# Fitting a minibinder to a helical site on a BIRC5-like protein

A phenylalanine sits partway along a helical stretch of the target, among leucines and isoleucines and close to a histidine, two asparagines and an aspartate. This mixed surface belongs to the baculoviral IAP repeat-containing protein 5-like (BIRC5-like) protein of Diorhabda. A 71-residue minibinder lays two helices against it.

Target sequence: MDTLKLFEESLLYFYEEVRVNTYKNWIFDNSSDCNVEKMAEAGFIFVGDEDEPDAVKCFFCNKHLDGWESTDNPWKEHLKHAPNCSFAKLETSQNNITLDQALKLRRDYLINILNAHFNDIDNELTNTLKKAKVQIKKS

Starting binder: NSFKELLKKLETSFLIFFILFLELIDEIEESGNSSGGDEAQKEINEIFSIFDKFYRRFKRLTKRLREALDD

The predicted pose of the binder on its target:
């Protein structure tokens, strides 16, 4: 099932190690406040390339950020730009949270994925209906 | 056709997420049995409320897709 496989792949980003492994040619070394380890801890995955070498997004809320400086605090930047993100609100490593916090985070993640999926279907339906209306008008 | 594909995609994803929410409820119940049930029951009730919202949206999208298939 393409849907089940896509969902399983999304769940892998819950693992901090998986997020670390997304980084390619990250421009900030271990002395930086925004090094790979700290970026991954704060929920960011790398989505950049040679043209955008510091482009990241949060695996949980899908907020995209770039324009990083070596002294930027990843948790503070995450919460500043996505104040409603349940992962950003942790402000600490997911290894330090309680079972209750982890279960609530999993609940919110499932909600986020399902919302995004239903939104994609809704948009696809709307766009298909728009195309049908245009075809009728031209005939 | 594309409406049939969207309907199948919607039905499949809803079933998968229903199962995943049931698994989450089971884990919350197991956690609450060892620490007391009041907080766990409150969270389970919130999950049912959320699922009801998604079920209502699922029904609305299904209706729109079936109407599009009939036209």
């Amino acid at each position: 099932m393409d849907t089940l496989k896509l969902f399983e792949e999304s769940l892998l980003y819950f693992y901090e190690e998986v997020r670390v492994n997304t980084y390619k040619n990250w421009i900030f070394d271990n002395s930086s406040d925004c090094n790979v380890e700290k970026m991954a801890e704060a929920g960011f995955i790398f989505v950049g390339d040679e043209d955008e070498p510091d482009a990241v997004k949060c695996f949980f809320c899908n907020k995209h950020l770039d324009g990083w400086e070596s002294t930027d605090n990843p948790w503070k930047e995450h919460l500043k730009h996505a104040p409603n993100c349940s992962f950003a609100k942790l402000e600490t490593s997911q290894n330090n949270i309680t079972l209750d916090q982890a279960l609530k985070l999993r609940r919110d993640y499932l909600i986020n994925i399902l919302n995004a999926h239903f939104n994609d279907i809704d948009n696809e339906l709307t766009n298909t209906l728009k195309k049908a209306k245009v075809q009728i008008k031209k005939s | 056709n594309s409406f049939k594909e969207l309907l199948k995609k919607l039905e499949t994803s809803f079933l998968i997420f229903f199962i995943l929410f049931l698994e989450l409820i089971d884990e919350i119940e197991e956690s609450g049995n060892s620490s007391g049930g009041d907080e766990a029951q409150k969270e389970i009730n919130e999950i049912f409320s959320i699922f009801d919202k998604f079920y209502r949206r699922f029904k609305r999208l299904t209706k729109r897709l079936r109407e599009a298939l009939d036209d």

All structures and binding effects here come from computation, and none has been measured in a laboratory.

The phenylalanine is the target's Phe118. Residues numbered above 71 always belong to the target; lower numbers belong to the binder unless stated otherwise. Each candidate is made from, and compared with, the best design so far, called the incumbent.

## Candidate 1

The substitutions p.Glu43Val/p.Phe54Ile/p.Arg57Ser probably leave the binder holding the target far less tightly, by prediction. The candidate cannot be placed reliably and is dropped. In the incumbent's second helix, Glu43 lies near the like-charged Asp100, Phe54 covers Ile111, Leu114, Asn115 and Phe118, and Arg57 reaches Phe118, Asn119 and Asp122. Serine is too short to replace arginine's hydrogen bond and salt bridge, one plausible cost among several.

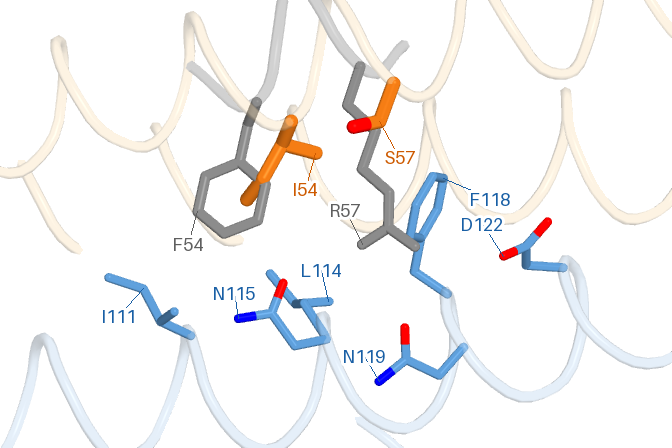
The substitutions p.Phe54Ile/p.Arg57Ser near Leu114, Phe118 and Asp122, with old side chains gray, new ones orange and target residues blue. Each close-up shows one of several predicted models, with close polar atoms joined by dashes; the text counts only contacts that most of the models share.

## Candidate 2

Put simply, p.Leu10Ile/p.Ile47Trp/p.Leu61Met is predicted to make this binder stick much as before. Ile10 keeps Ile121 but loses Phe118, while the larger Trp47 adds Leu110 to its contact with Arg107. Flexible Met61 stays on Phe118 and exchanges Asp122 for Ile121 and Leu125. These hydrophobic gains and losses may cancel, and the incumbent stays.

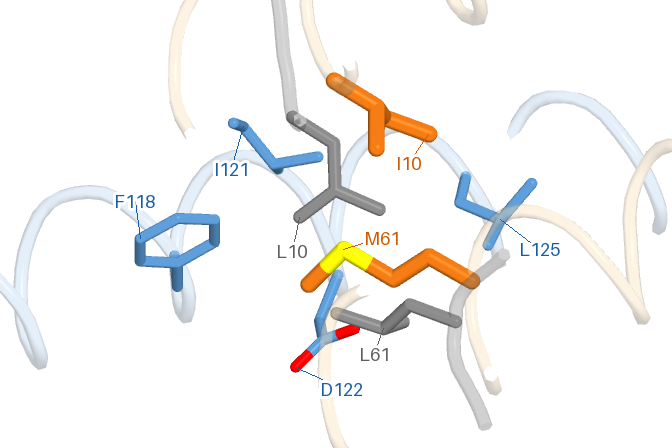
The substitutions p.Leu10Ile/p.Leu61Met beside Phe118, Ile121, Asp122 and Leu125.

## Candidate 3

Variant p.Phe3Leu is annotated as affinity-preserving in the prediction. At the start of the first helix, Phe3 spans Leu125, Thr128 and Leu129, whereas leucine reaches only Thr128. The ring appears dispensable at this edge of the interface, but replacing it brings no advantage, so Phe3 remains.

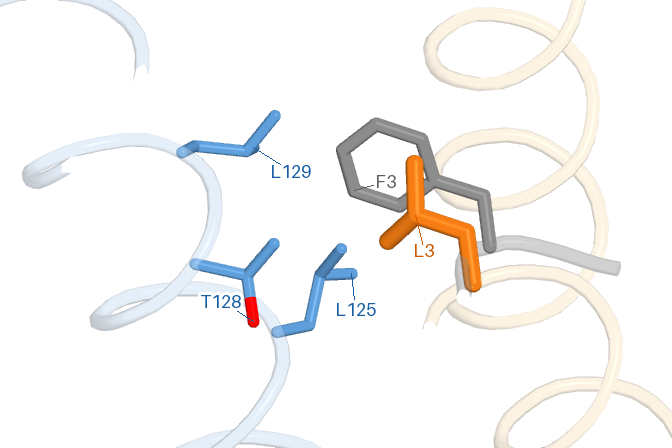
The substitution p.Phe3Leu opposite Leu125, Thr128 and Leu129.

## Candidate 4

With p.Arg57Gly/p.Leu61Met/p.Arg64Tyr, predicted binding is probably much weaker. No trustworthy complex emerges, and the candidate is discarded. Both arginines form salt bridges with Asp122 in the incumbent, and neither replacement carries a charge. Glycine also tends to destabilize helices. Since Met61 is tolerated in candidate 2, suspicion falls on the arginine substitutions.

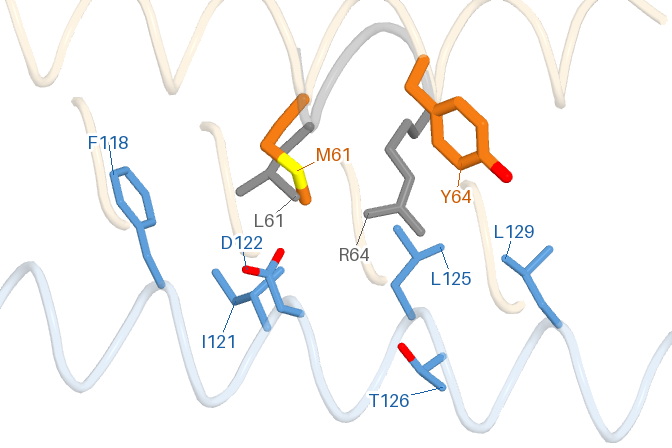
The substitutions p.Leu61Met/p.Arg64Tyr around Phe118, Asp122 and Leu125.

## Candidate 5

In plain terms, p.Phe17Leu/p.Leu20Gln/p.Arg57Thr makes the modelled binder stick far less tightly. Its position becomes uncertain, and it is not kept. Phe17 ordinarily fills a hydrophobic patch formed by the target's Phe7, Leu110, Ile113 and Leu114, with Leu20 alongside on Leu110. Shrinking the first, making the second polar and removing Arg57's charge could each contribute.

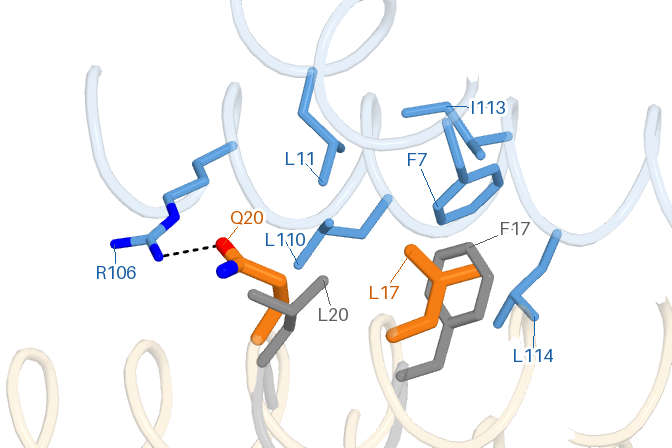
The substitutions p.Phe17Leu/p.Leu20Gln near the target's Phe7, Leu110 and Leu114.

## Candidate 6

Variant p.Phe3Ser/p.Phe21Tyr/p.Glu43Tyr is classed by prediction as strongly affinity-lowering. It yields no dependable binding arrangement, so the incumbent stands. Serine removes most of the hydrophobic bulk at position 3, Tyr21 adds a hydroxyl to a ring that rests on Leu110, and Tyr43 puts a large ring near Lys104. Their effects cannot be separated.

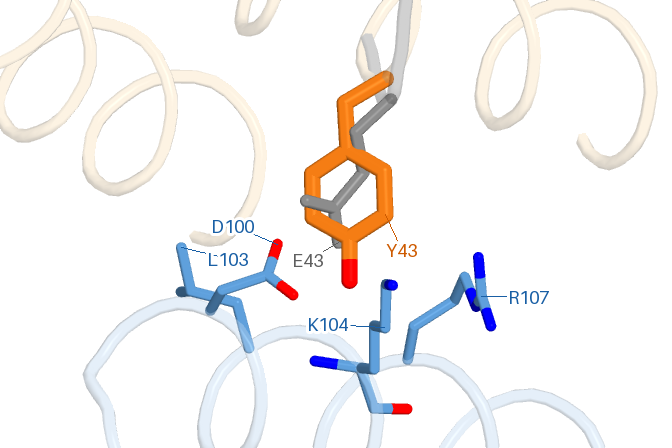
The substitution p.Glu43Tyr near Asp100, Leu103, Lys104 and Arg107.

## Candidate 7

The combination p.Leu20His/p.Ser31Asn/p.Phe54Gln probably tightens binding, according to the model. His20 keeps the contact with Leu110, adds the target's Leu11 and hydrogen-bonds to the target's Glu8, which suits a ring that can both pack and donate a hydrogen bond. Asn31 settles against Leu99 and Leu103, which serine only grazes. Gln54 retains just Leu114 from phenylalanine's broad footprint, while Phe14 gains Leu114 and Phe17 gains Ile111. No substitution can be credited alone, and all three enter the new incumbent.

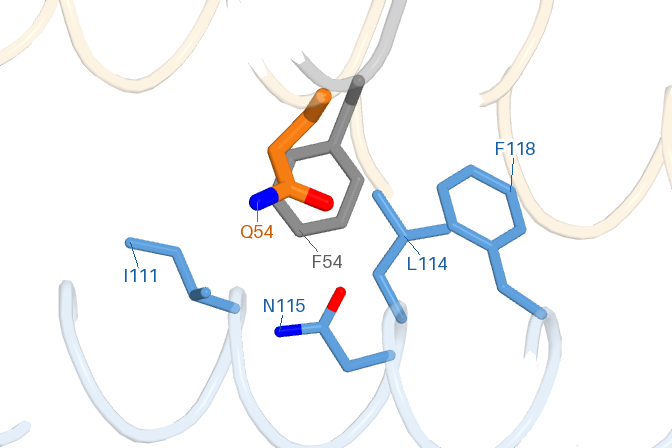
The substitution p.Phe54Gln facing Ile111, Leu114, Asn115 and Phe118.

## Candidate 8

Put simply, p.Leu6Asp is expected to make this binder stick much less tightly. The model finds no convincing placement, and Leu6 is retained. This first-helix leucine rests against Glu124 and Leu125. Aspartate would remove hydrophobic surface and bring a negative charge close to Glu124, a likely explanation for so large an effect from one substitution.

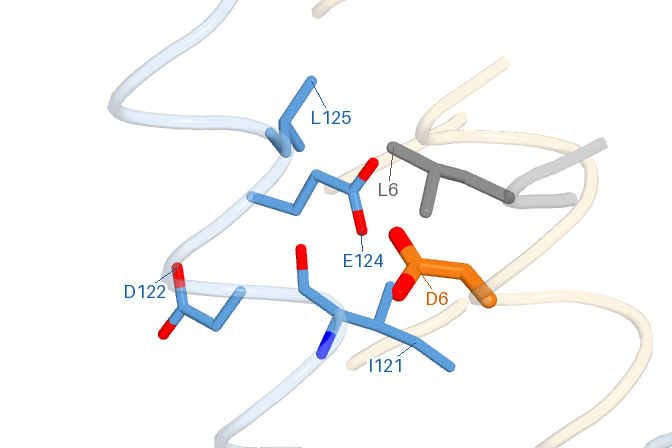
The substitution p.Leu6Asp, overlaid on the earlier design's pose, near Ile121, Glu124 and Leu125.

## Candidate 9

Variant p.Leu10Ala is annotated as affinity-enhancing in the computation. Leucine lies against Phe118 and Ile121, and alanine scarcely reaches either. However, Phe14 now meets Phe118, and Leu61 meets Ile121. The small, helix-favoring residue may let its neighbors settle closer, outweighing the loss of the Arg57–Asp122 salt bridge and an Arg64–Thr126 hydrogen bond. Ala10 is carried forward.

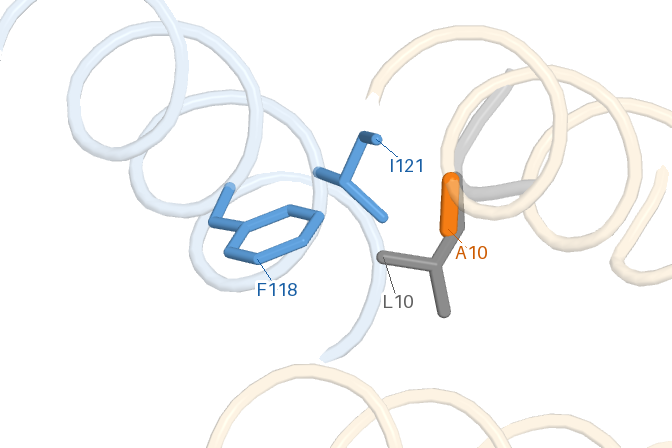
The substitution p.Leu10Ala beside Phe118 and Ile121.

## Candidate 10

The substitution p.Ser13Ala probably leaves the binder with a weaker predicted hold. Serine, in the first helix, both touches His117 and hydrogen-bonds to it. Alanine keeps the contact but lacks the hydroxyl. The missing bond may matter in this incumbent, even though Arg64 regains its bond to Thr126. Ser13 stays.

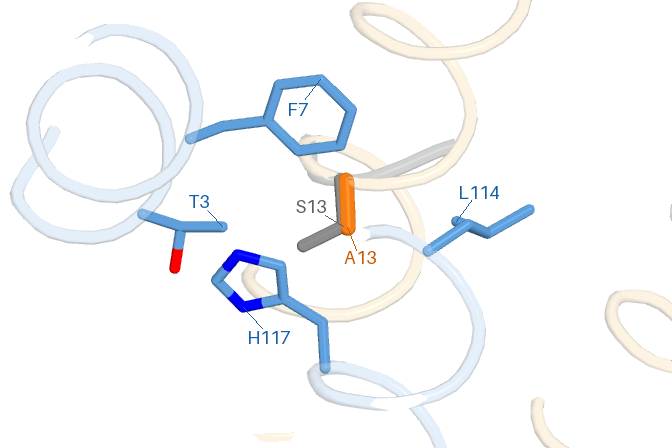
The substitution p.Ser13Ala near His117, Leu114 and the target's Phe7.

## Candidate 11

In short, p.Ile28Val is predicted to leave this binder sticking as before. Both side chains, late in the first helix, only brush Leu103, so removing a methylene group changes little at the interface. The incumbent keeps Ile28.

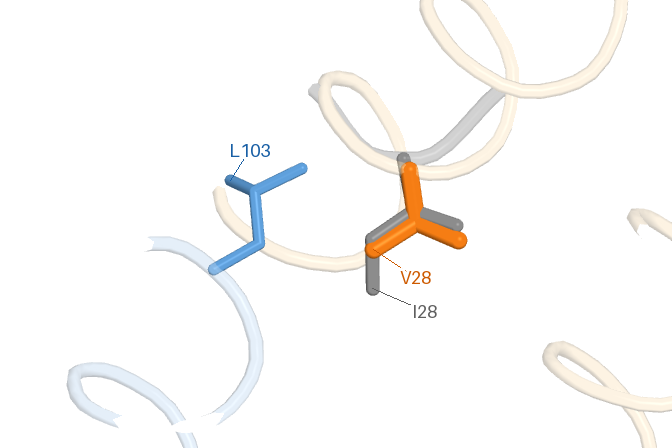
The substitution p.Ile28Val next to Leu103.

## Candidate 12

Variant p.Phe14Val/p.Ile16Gly/p.Gln54Tyr is labelled sharply affinity-lowering by the model. Val14 keeps Phe118 but loses Leu114, and Gly16 all but abandons the target's Leu4 and Phe7. Tyr54 gains contact with Ile111 and Asn115, including a hydrogen bond to the latter. Thinner packing and a glycine within the first helix may outweigh those gains. None is kept.

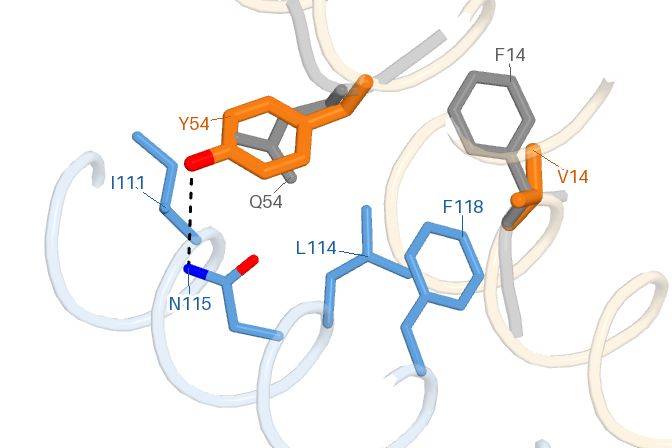
The substitutions p.Phe14Val/p.Gln54Tyr around Ile111, Leu114, Asn115 and Phe118.

## Candidate 13

The set p.Ser13His/p.Gln54Met/p.Arg57Tyr probably loosens predicted binding greatly. With no reliable complex to inspect, the cause is uncertain. Histidine might crowd His117, methionine removes the amide beside Leu114, and tyrosine is unlikely to reproduce the hydrogen bonds that Arg57 now makes to Asn115 and Asn119. The incumbent is unchanged.

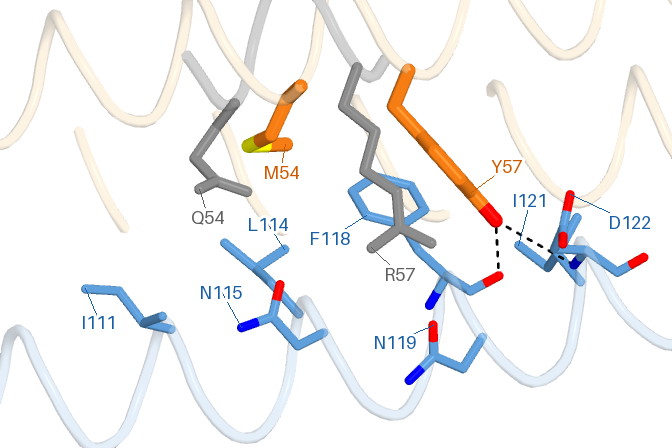
The substitutions p.Gln54Met/p.Arg57Tyr near Leu114, Asn115, Phe118 and Asn119.

## Candidate 14

Put plainly, p.Ser13Ala/p.Ile16Leu/p.Glu27Phe is computed to make this binder stick far less tightly. It cannot be positioned with confidence and is set aside. Besides losing the hydroxyl at position 13, it reshapes the side chain against the target's Leu4 and Phe7 and replaces an acid near Leu103 with a ring. The loss exceeds that from p.Ser13Ala alone, suggesting that at least one other substitution contributes.

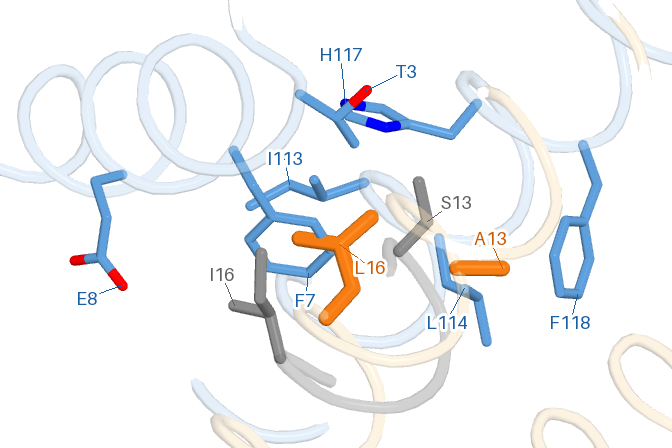
The substitutions p.Ser13Ala/p.Ile16Leu, overlaid on the earlier design's pose, near the target's Phe7, Leu114 and His117.

## Candidate 15

Variant p.Thr12Ile/p.Gly32Ala/p.Ile50Val is annotated as affinity-enhancing by prediction. Ile12 touches the target's Thr3, as threonine does, and position 32 still has no steady partner. Val50 keeps Ile111 but gives up Arg107. These contacts do not explain the gain, although alanine and isoleucine favor helices more than the residues they replace and might steady the first helix. All three are carried forward.

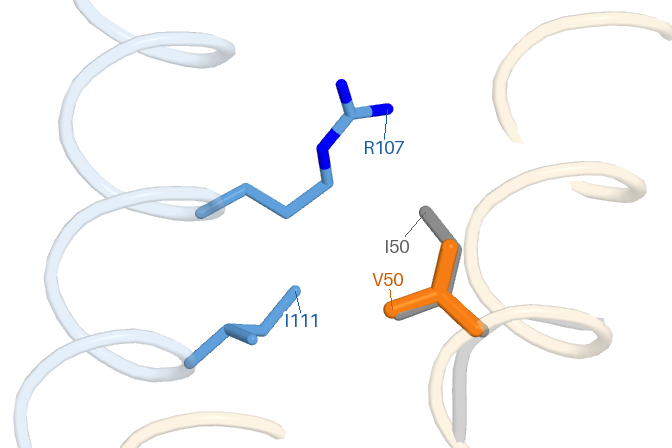
The substitution p.Ile50Val beside Arg107 and Ile111.

## Candidate 16

Made in the new incumbent, p.Ser13Ala probably leaves predicted binding about as tight. Alanine again touches His117 without hydrogen-bonding to it. The same local change is costly in candidate 10, so the bond's value appears to depend on the rest of the binder, in a way the contacts do not reveal. Ser13 is retained.

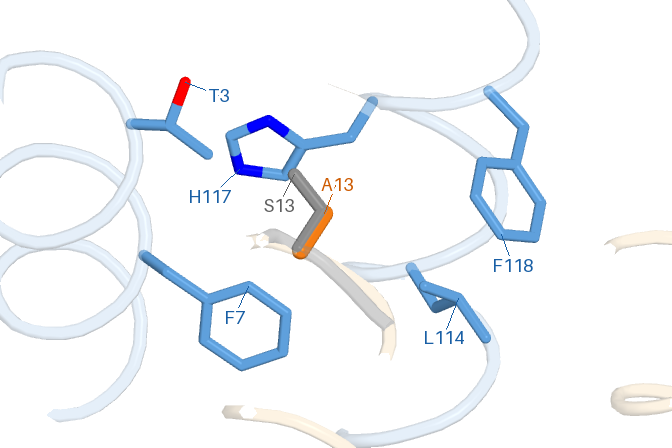
The substitution p.Ser13Ala near His117, Phe118 and the target's Thr3 and Phe7.

## Candidate 17

Put simply, p.Phe21Leu is expected to make this binder stick much less tightly. Phe21 rests against Arg107, whereas leucine contacts Leu110 instead. Further along the first helix, Leu6 and Lys9 lose Ile121 and Ile12 loses the target's Thr3, although other contacts form. The ring may suit arginine's long, flat-ended side chain and help set the position of the whole helix. Phe21 stays.

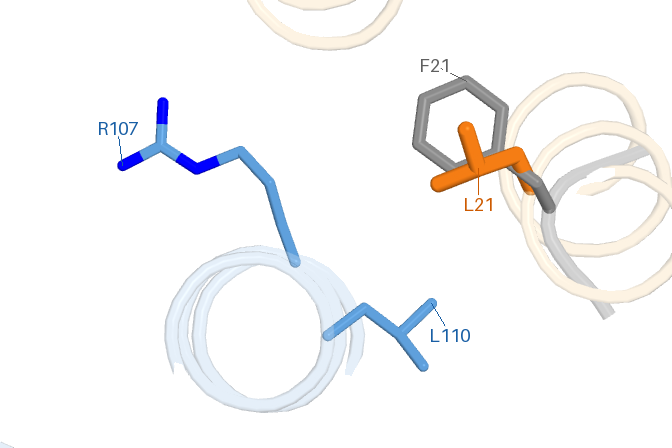
The substitution p.Phe21Leu between Arg107 and Leu110.

## The resulting design

The best design overall is candidate 15, which carries p.Leu10Ala/p.Thr12Ile/p.Leu20His/p.Ser31Asn/p.Gly32Ala/p.Ile50Val/p.Phe54Gln. It is predicted to bind far better than the starting binder, and its interface is modelled with confidence.

Final binder: NSFKELLKKAEISFLIFFIHFLELIDEIEENANSSGGDEAQKEINEIFSVFDKQYRRFKRLTKRLREALDD

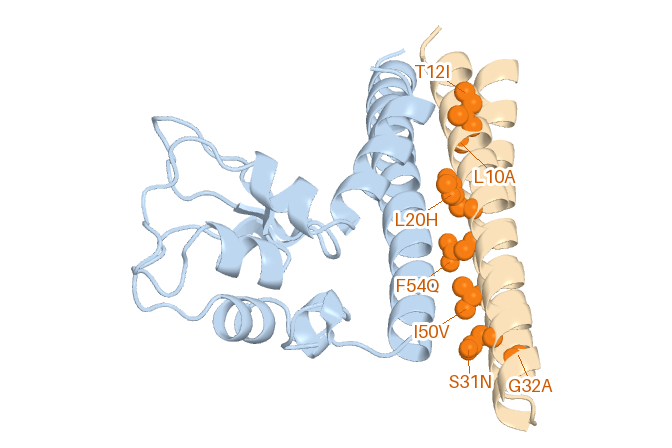
The whole final complex, with the target pale blue, the binder pale orange and side chains that differ from the start shown as orange spheres.

## What this target wants

The predictions favor a hydrophobic strip along the first helix. Single substitutions give the clearest support for a nonpolar residue at position 6, against Ile121, Glu124 and Leu125, a phenylalanine at 21, against Arg107, and a small residue at 10, facing Phe118 and Ile121. Phe14, Ile16 and Phe17 fill out the strip, although they are altered only in combinations. On the second helix, Val50 covers Ile111, Phe58 and Leu61 meet Phe118, and Leu65 meets Leu125.

Around this strip, the predictions favor polar side chains with matching partners: His20 for the target's Glu8, Glu27 for Arg106, Glu46 for Arg107, Arg57 for Asn115 and Asn119, and Arg64 for Asp122. Every candidate lacking Arg57 fares much worse, but each also carries other substitutions. Serine at 13 is the safer choice beside His117, though its advantage over alanine depends on the background. Position 3 accepts leucine, position 28 accepts valine, and position 54 need not be aromatic.

The predictions argue against an acid at 6 and leucine at 21, and less directly against glycine within the contacting helices. They also give no reason to add bulk for its own sake, since opposite Phe118 an alanine serves better than a leucine.